A tryptophan near the end of the target's chain lay among phenylalanines and leucines, on a helical surface that also carried several glutamates. The target was an Hpt domain-containing protein from Paracoccaceae, and the binder was a helical minibinder of 92 residues. All structures here were computer models, and all effects on binding were predicted from them rather than measured.

Target sequence: MGLDAFQEVVDLFFIEVEEALEALMHGPGLEAQLHFLKGAALNLGFTEFAALCQSGETMAAAGRPREVRLHLIRAAYGTARDHFLAEWEWRLAA

Starting binder: EEARERKKRYEKSRERVKKMIRAAKKLLKELKKAKKNGEELSEEIKEIIRLAKKIVIGNYKASRKAYKAFEDDEELEELFEEFYEEFDEVMN

Two binder helices formed the interface. On the first, Lys12, Arg16 and Lys26 made salt bridges with target glutamates, while Met20 lay against the target's Val9, Leu12 and Phe13. On the second, Ile48, Leu51 and Ile55 covered a hydrophobic patch that included the target's Phe6, Leu44 and Trp88. Each step mutated the running best, initially this design, and was compared with it.

With S13D, E47T and K65Y, the binder's predicted hold on the target loosened. On the first helix, Ser13 had hydrogen-bonded to the target's Glu16. Asp13 put a negative charge beside that carboxylate, and the binder's Arg16 lost its salt bridge to it. On the second helix, Thr47 gave up a salt bridge to the target's Arg91, while Tyr65 touched the target's His35 as lysine had. Repulsion was a plausible cause, though no mutation was tested alone.

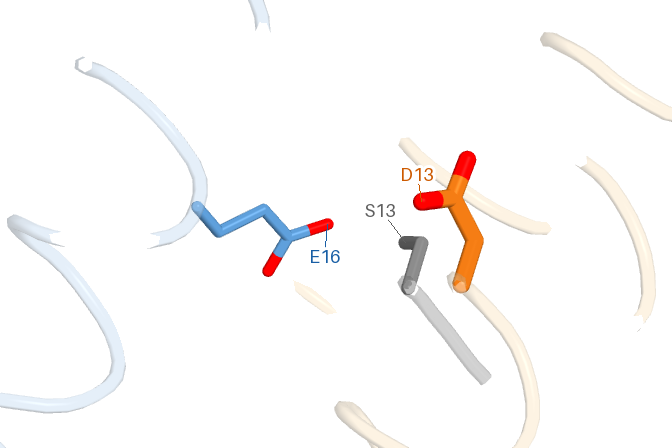
S13D beside the target's Glu16, with the old side chain in gray, the new one in orange and target residues in blue. The close-ups each come from a single predicted structure, whose polar contacts are dashed; only those that persist from model to model count as bonds in the text.

E47K and A62V probably left the binder binding just as tightly, and were not kept. Lys47 replaced the salt bridge to the target's Arg91 with a pairing of like charges. Further along the second helix, Val62 kept alanine's contact with the target's Phe36 and also reached Gly39. Either the bridge mattered little or the added packing offset its loss.

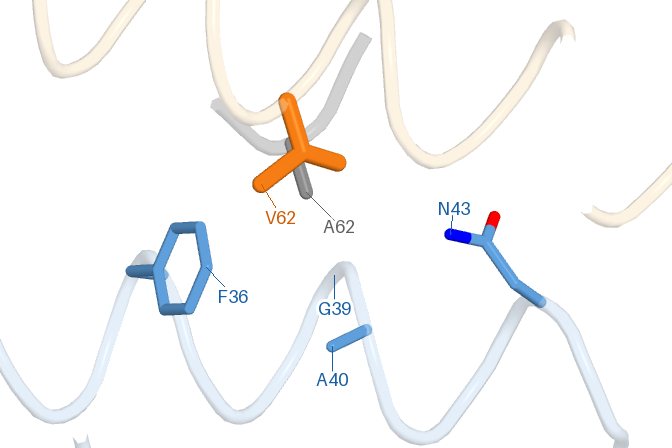
A62V with the target's Phe36, Gly39, Ala40 and Asn43.

The predicted effect of R16M, N59M and S63I was strongly unfavorable. The variant could not be placed reliably on the target, so its contacts were unknown. The binder's Arg16 had lain along the target's Leu12 and Ile15 while pairing with Glu16 and Glu19; Asn59 and Ser63, on the second helix, had only grazed the surface. Losing the arginine's charge was one possible cause, and crowding by the other replacements was another.

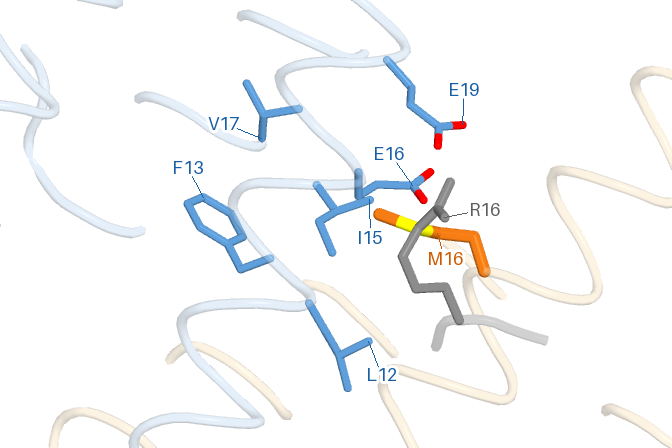
R16M laid onto the earlier design's pose, near the target's Leu12, Ile15, Glu16 and Glu19.

When R16M came with K26V and E30D, all on the first helix, the modelled hold weakened. Met16 still touched the target's Leu12 but could form no salt bridges. Val26 exchanged a bridge to the target's Glu8 for contact with Ala5, and Asp30 rested against the target's Gly2. Both variants lacking Arg16 had now lost ground, which suggested, without proving, that this acidic stretch needed a positive partner.

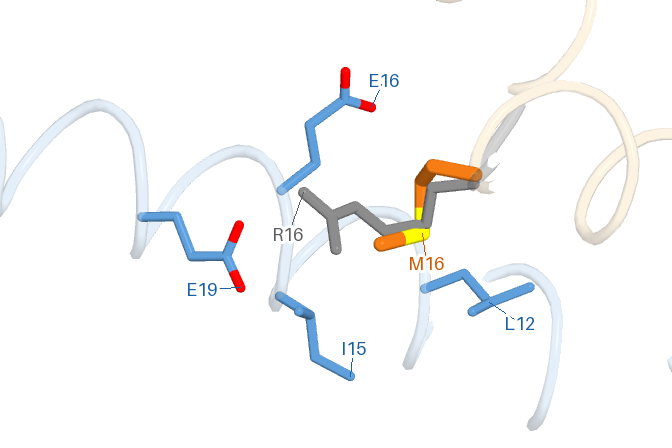
R16M facing the target's Leu12, Ile15, Glu16 and Glu19.

E44F, A52R and A62V were expected to leave the binder binding far less tightly, and no dependable complex emerged. On the second helix, Glu44 had been at the fringe of the target's Arg91, and Ala52 had sat against the target's Phe6. Since Val62 had been tolerated earlier, suspicion fell on the other mutations, particularly a long, charged arginine in the space of a methyl group.

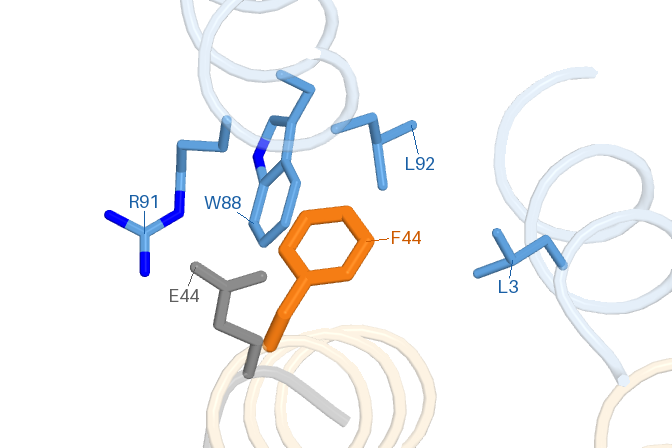
E44F laid onto the earlier design's pose, near the target's Leu3, Trp88, Arg91 and Leu92.

For K19R, the computed effect on binding was essentially nil, and lysine stayed. Both side chains lay against the target's Leu12 from the first helix. That contact presumably used the hydrocarbon stem they share, leaving the different charged tip with nothing to add.

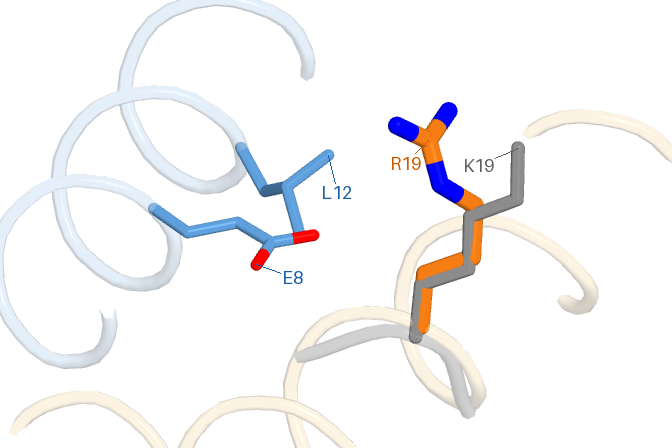
K19R beside the target's Glu8 and Leu12.

With K19Q, V56I and G58T, the predicted hold was about the same, so none was kept. Gln19 still met the target's Leu12, and Ile56 remained marginal to the target's Val9. The backbone of Gly58, on the second helix, had hydrogen-bonded to the target's Asn43; threonine also bonded to that residue and nestled against it. Meanwhile the binder's Ile55 lost touch with Val9, so gains and losses may have cancelled.

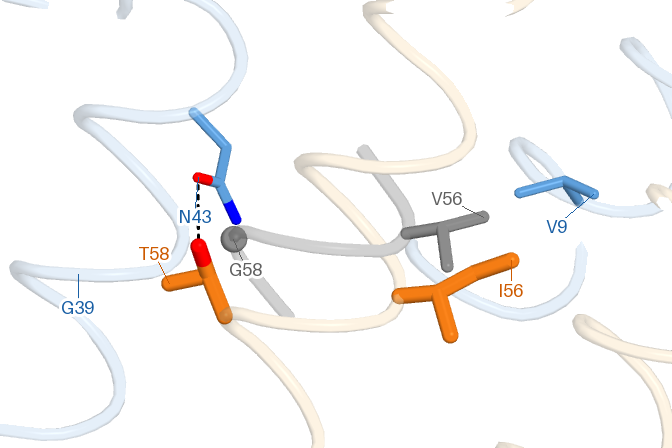
G58T and V56I with the target's Val9, Gly39 and Asn43.

S13R probably left the binder binding more tightly, and it became the running best. Serine's hydrogen bond to the target's Glu16 gave way to a salt bridge, and the longer side chain lay against both Glu16 and the target's Phe36. Here a single mutation could take the credit. Charge complementarity was the likely reason, consistent with the loss when aspartate occupied this position.

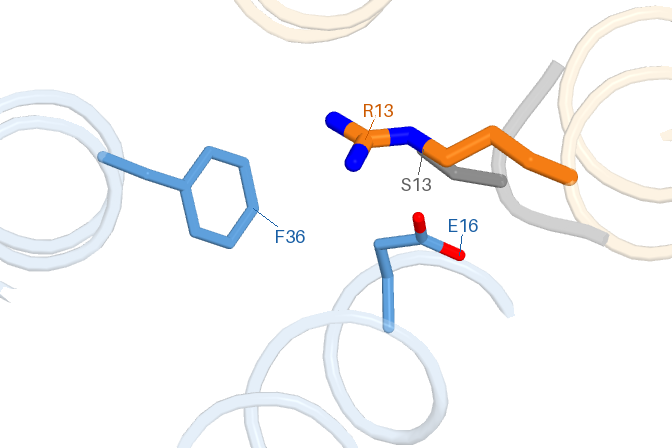
S13R with the target's Glu16 and Phe36.

L51Y was computed to be unfavorable. Leu51, on the second helix, had fitted among the target's Phe6, Phe84 and Trp88. Tyrosine kept these neighbors and added the target's Leu44, but the binder's Asn59 came away from the target's Phe13. The rigid ring may have been too bulky for the hollow, shifting the helix despite touching more of the target.

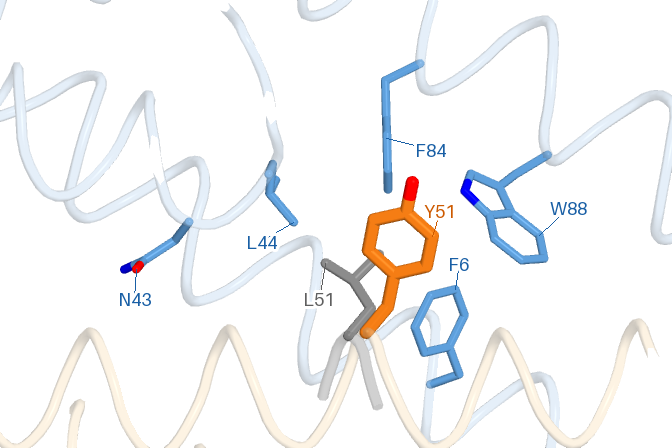
L51Y among the target's Phe6, Leu44, Phe84 and Trp88.

With K19F, E30Q and G58Q, the modelled hold slackened. Phe19 scarcely reached the target's Leu12, while Gln30 kept a hydrogen bond to the backbone of the target's Gly2. Gln58 reached widely across the target, touching Phe13, Gly39 and Ala40 and hydrogen-bonding to Asn43 and the backbone of Phe36. However, the binder's Leu51 lost Trp88 and its Ile55 lost Leu44. The new polar contacts may have come at the expense of hydrophobic packing, although the mutations were not separated.

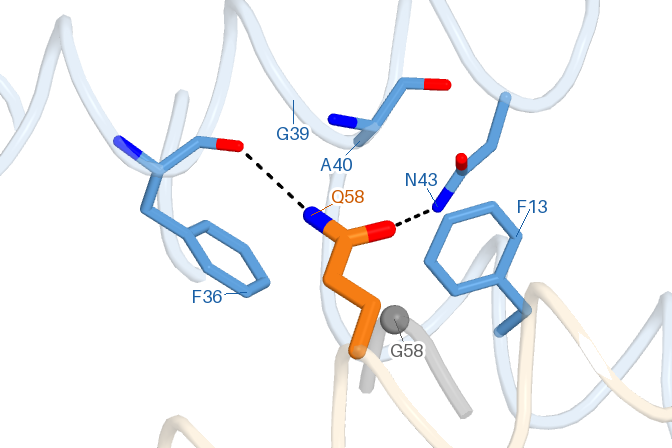
G58Q with the target's Phe13, Phe36, Gly39, Ala40 and Asn43.

A23V likely left the binder binding less tightly. Ala23, on the first helix, had rested against the target's Glu8, and valine added Ala5 and Val9. Yet the binder's Lys26 lost Ala5, and its Asn59 lost the target's Phe13. A branched side chain at such close quarters may have propped the two proteins apart.

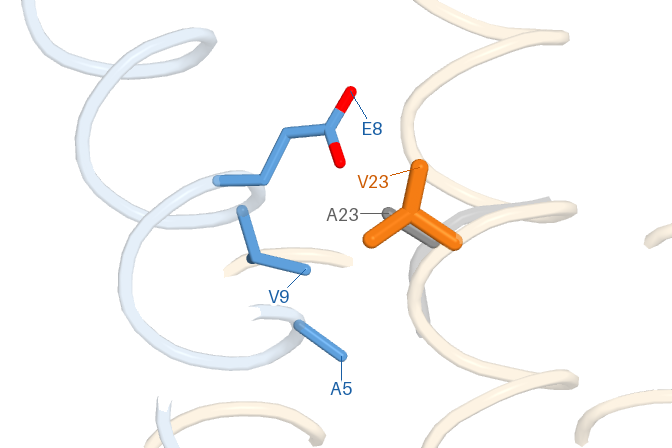
A23V against the target's Ala5, Glu8 and Val9.

The predicted effect of V56L was neutral, and valine was retained. Val56, on the second helix, had only brushed the target's Val9, and leucine made no lasting contact. A salt bridge appeared between the binder's Glu44 and the target's Arg91 without evident benefit. As the earlier isoleucine had suggested, position 56 seemed peripheral.

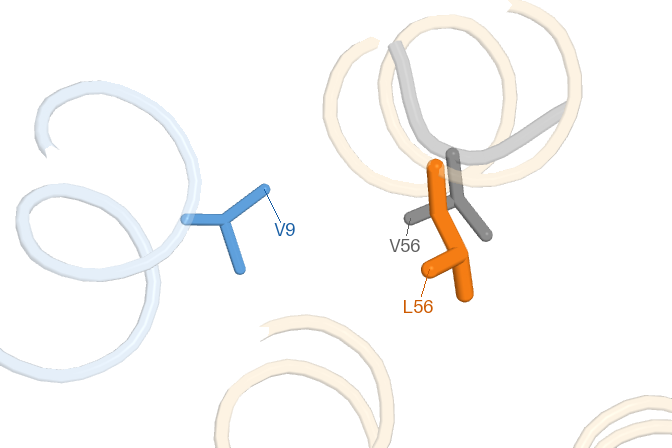
V56L near the target's Val9.

With A34L and I55L, the predicted hold tightened, and both entered the running best. Leu34, on the first helix, just reached the target's Met1. Leu55 kept isoleucine's contacts with the target's Val9, Phe13 and Leu44 and added Val10 and Asn43. The Glu44 bridge to Arg91 appeared again, while the binder's Arg13 lost Phe36 and its Leu51 lost Trp88. Leucine branches further from the backbone than isoleucine and may have filled this surface better, though its share of the gain was not isolated.

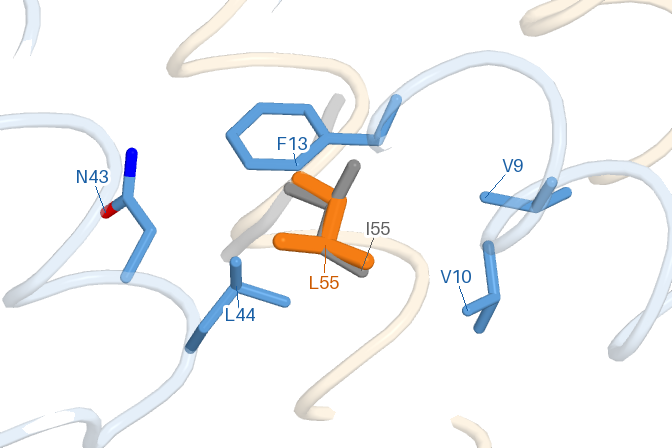
I55L among the target's Val9, Val10, Phe13, Asn43 and Leu44.

I57R probably left the binder more loosely bound. Neither side chain at this second-helix position made sustained contact with the target, so direct contacts did not explain the result. The binder's Arg16 lost the target's Leu12 and its Lys26 lost Ala5, while Met20 gained Val9, hinting at an indirect shift of the helices.

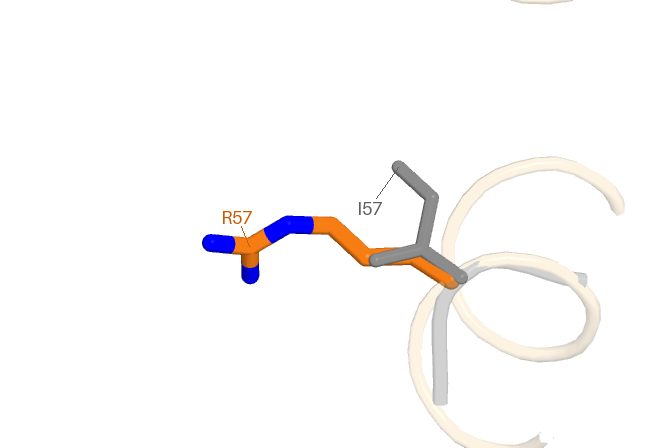
I57R, with no target residue close enough to be drawn.

Together, K12R, K26R and L51Q had no clear effect on computed binding and were set aside. Arg12 lost lysine's salt bridge to the target's Glu19, whereas Arg26 formed one with the target's Glu8. Gln51 touched the target's Phe6 and Trp88, left Phe84, and hydrogen-bonded to the backbone of Asn43. Unlike tyrosine, glutamine is flexible and close to leucine in size, which may have let it fit, though the other mutations could have masked a cost.

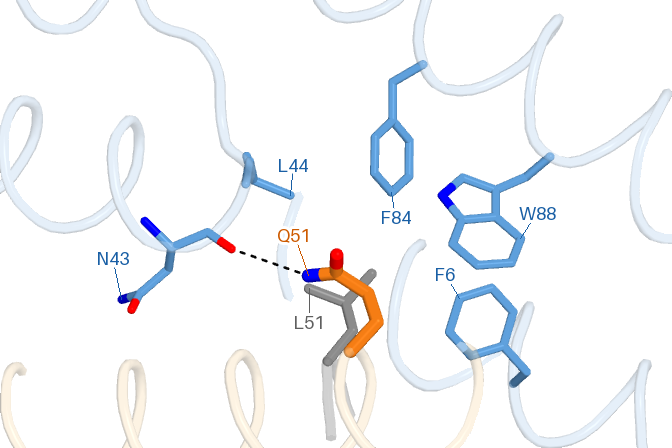
L51Q with the target's Phe6, Asn43, Phe84 and Trp88.

With N59Q, the hold was predicted to loosen. Asn59, on the second helix, had touched the target's Phe13, and the longer glutamine also reached Glu16. The binder's Lys19 lost the target's Leu12, but Met20, Glu30 and Ile48 gained contacts. These changes offered no clear explanation for the loss.

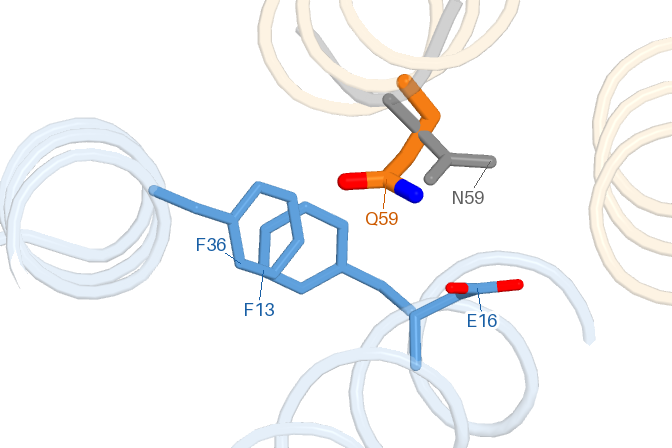
N59Q beside the target's Phe13, Glu16 and Phe36.

L27W and E44R were expected to leave binding much weaker, and the modelling found no trustworthy arrangement of the complex. Leu27, on the first helix, had lain against the target's Phe6, where tryptophan may have been too large. Arg44 replaced a salt-bridge partner of the target's Arg91 with a like charge. Either mutation could have been responsible.

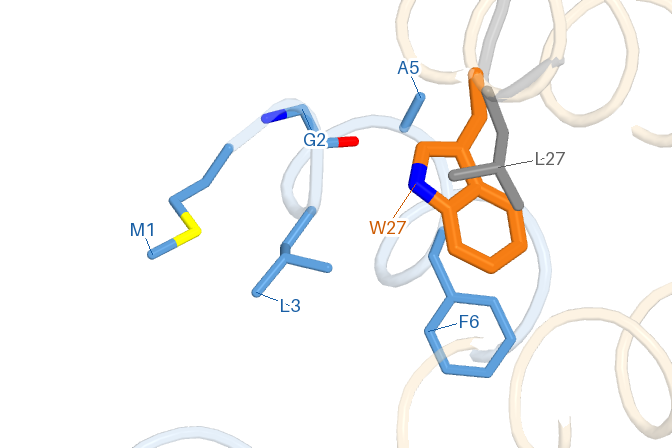
L27W laid onto the earlier design's pose, near the target's Met1, Gly2, Leu3, Ala5 and Phe6.

The computed effect of K33E, I48L and A52S was favorable, and all were carried forward. Position 33, on the first helix, stayed clear of the target, and Ser52, like alanine, only skimmed the target's Phe6 and Val9. Leu48 kept the target's Phe6 and Trp88 and extended to Leu92. The binder's Leu51 regained Trp88, and its Glu30 hydrogen-bonded to the backbone of the target's Gly2. Fuller packing around the tryptophan was a reasonable explanation, but no mutation could be credited alone.

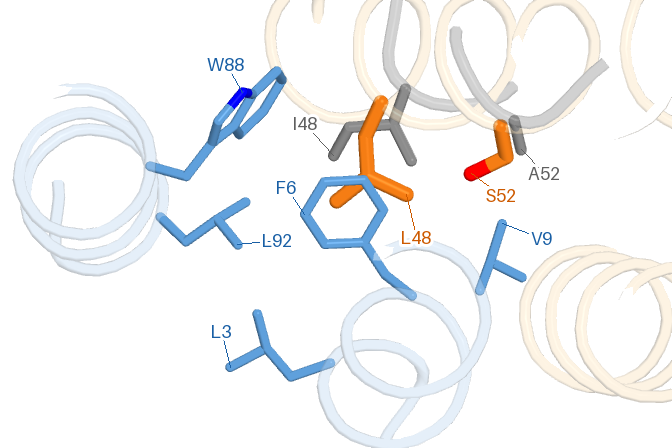
I48L and A52S with the target's Phe6, Val9, Trp88 and Leu92.

That variant was the best overall. It carried S13R, K33E, A34L, I48L, A52S and I55L, had a confidently modelled interface, and was predicted to bind far better than the starting design.

Final binder: EEARERKKRYEKRRERVKKMIRAAKKLLKELKELKKNGEELSEEIKELIRLSKKLVIGNYKASRKAYKAFEDDEELEELFEEFYEEFDEVMN

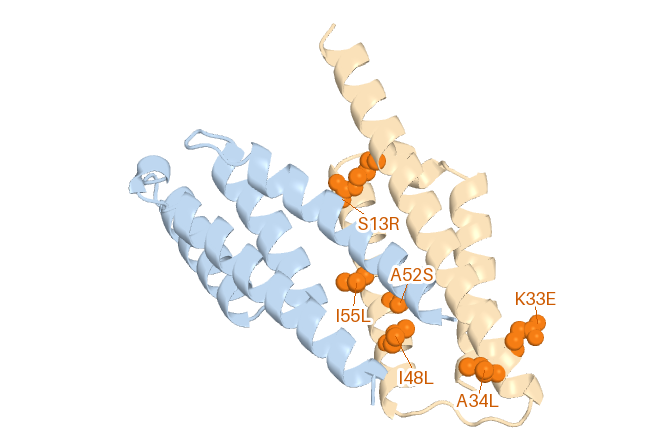
The whole final complex, with the target in pale blue, the binder in pale orange and side chains that differ from the start as orange spheres.

The predictions favored a binder that met the target's Glu16 and Glu19 with positive charge, through Arg13 and Arg16 supported by Lys12. They also favored medium-sized nonpolar side chains over the hydrophobic patch: leucines at binder positions 48 and 51 against Phe6 and Trp88, and Leu55 and Met20 against Val9 and Phe13. The evidence was most direct for Arg13, since Leu48 and Leu55 arrived with other mutations, and glutamine at 51 was tolerated in one combination. Small side chains suited binder positions 23 and 52, while 56 accepted several aliphatic residues.

The predictions argued against valine at binder position 23, tyrosine at 51, arginine at 57 and glutamine at 59, each unfavorable alone. Less certainly, they argued against an acid at 13, removal of Arg16, large residues at 27, 52 or 58, and phenylalanine or arginine in place of Glu44. Added contacts were often not enough: the favored designs matched the target's charge and fitted its hydrophobic surface without apparent crowding.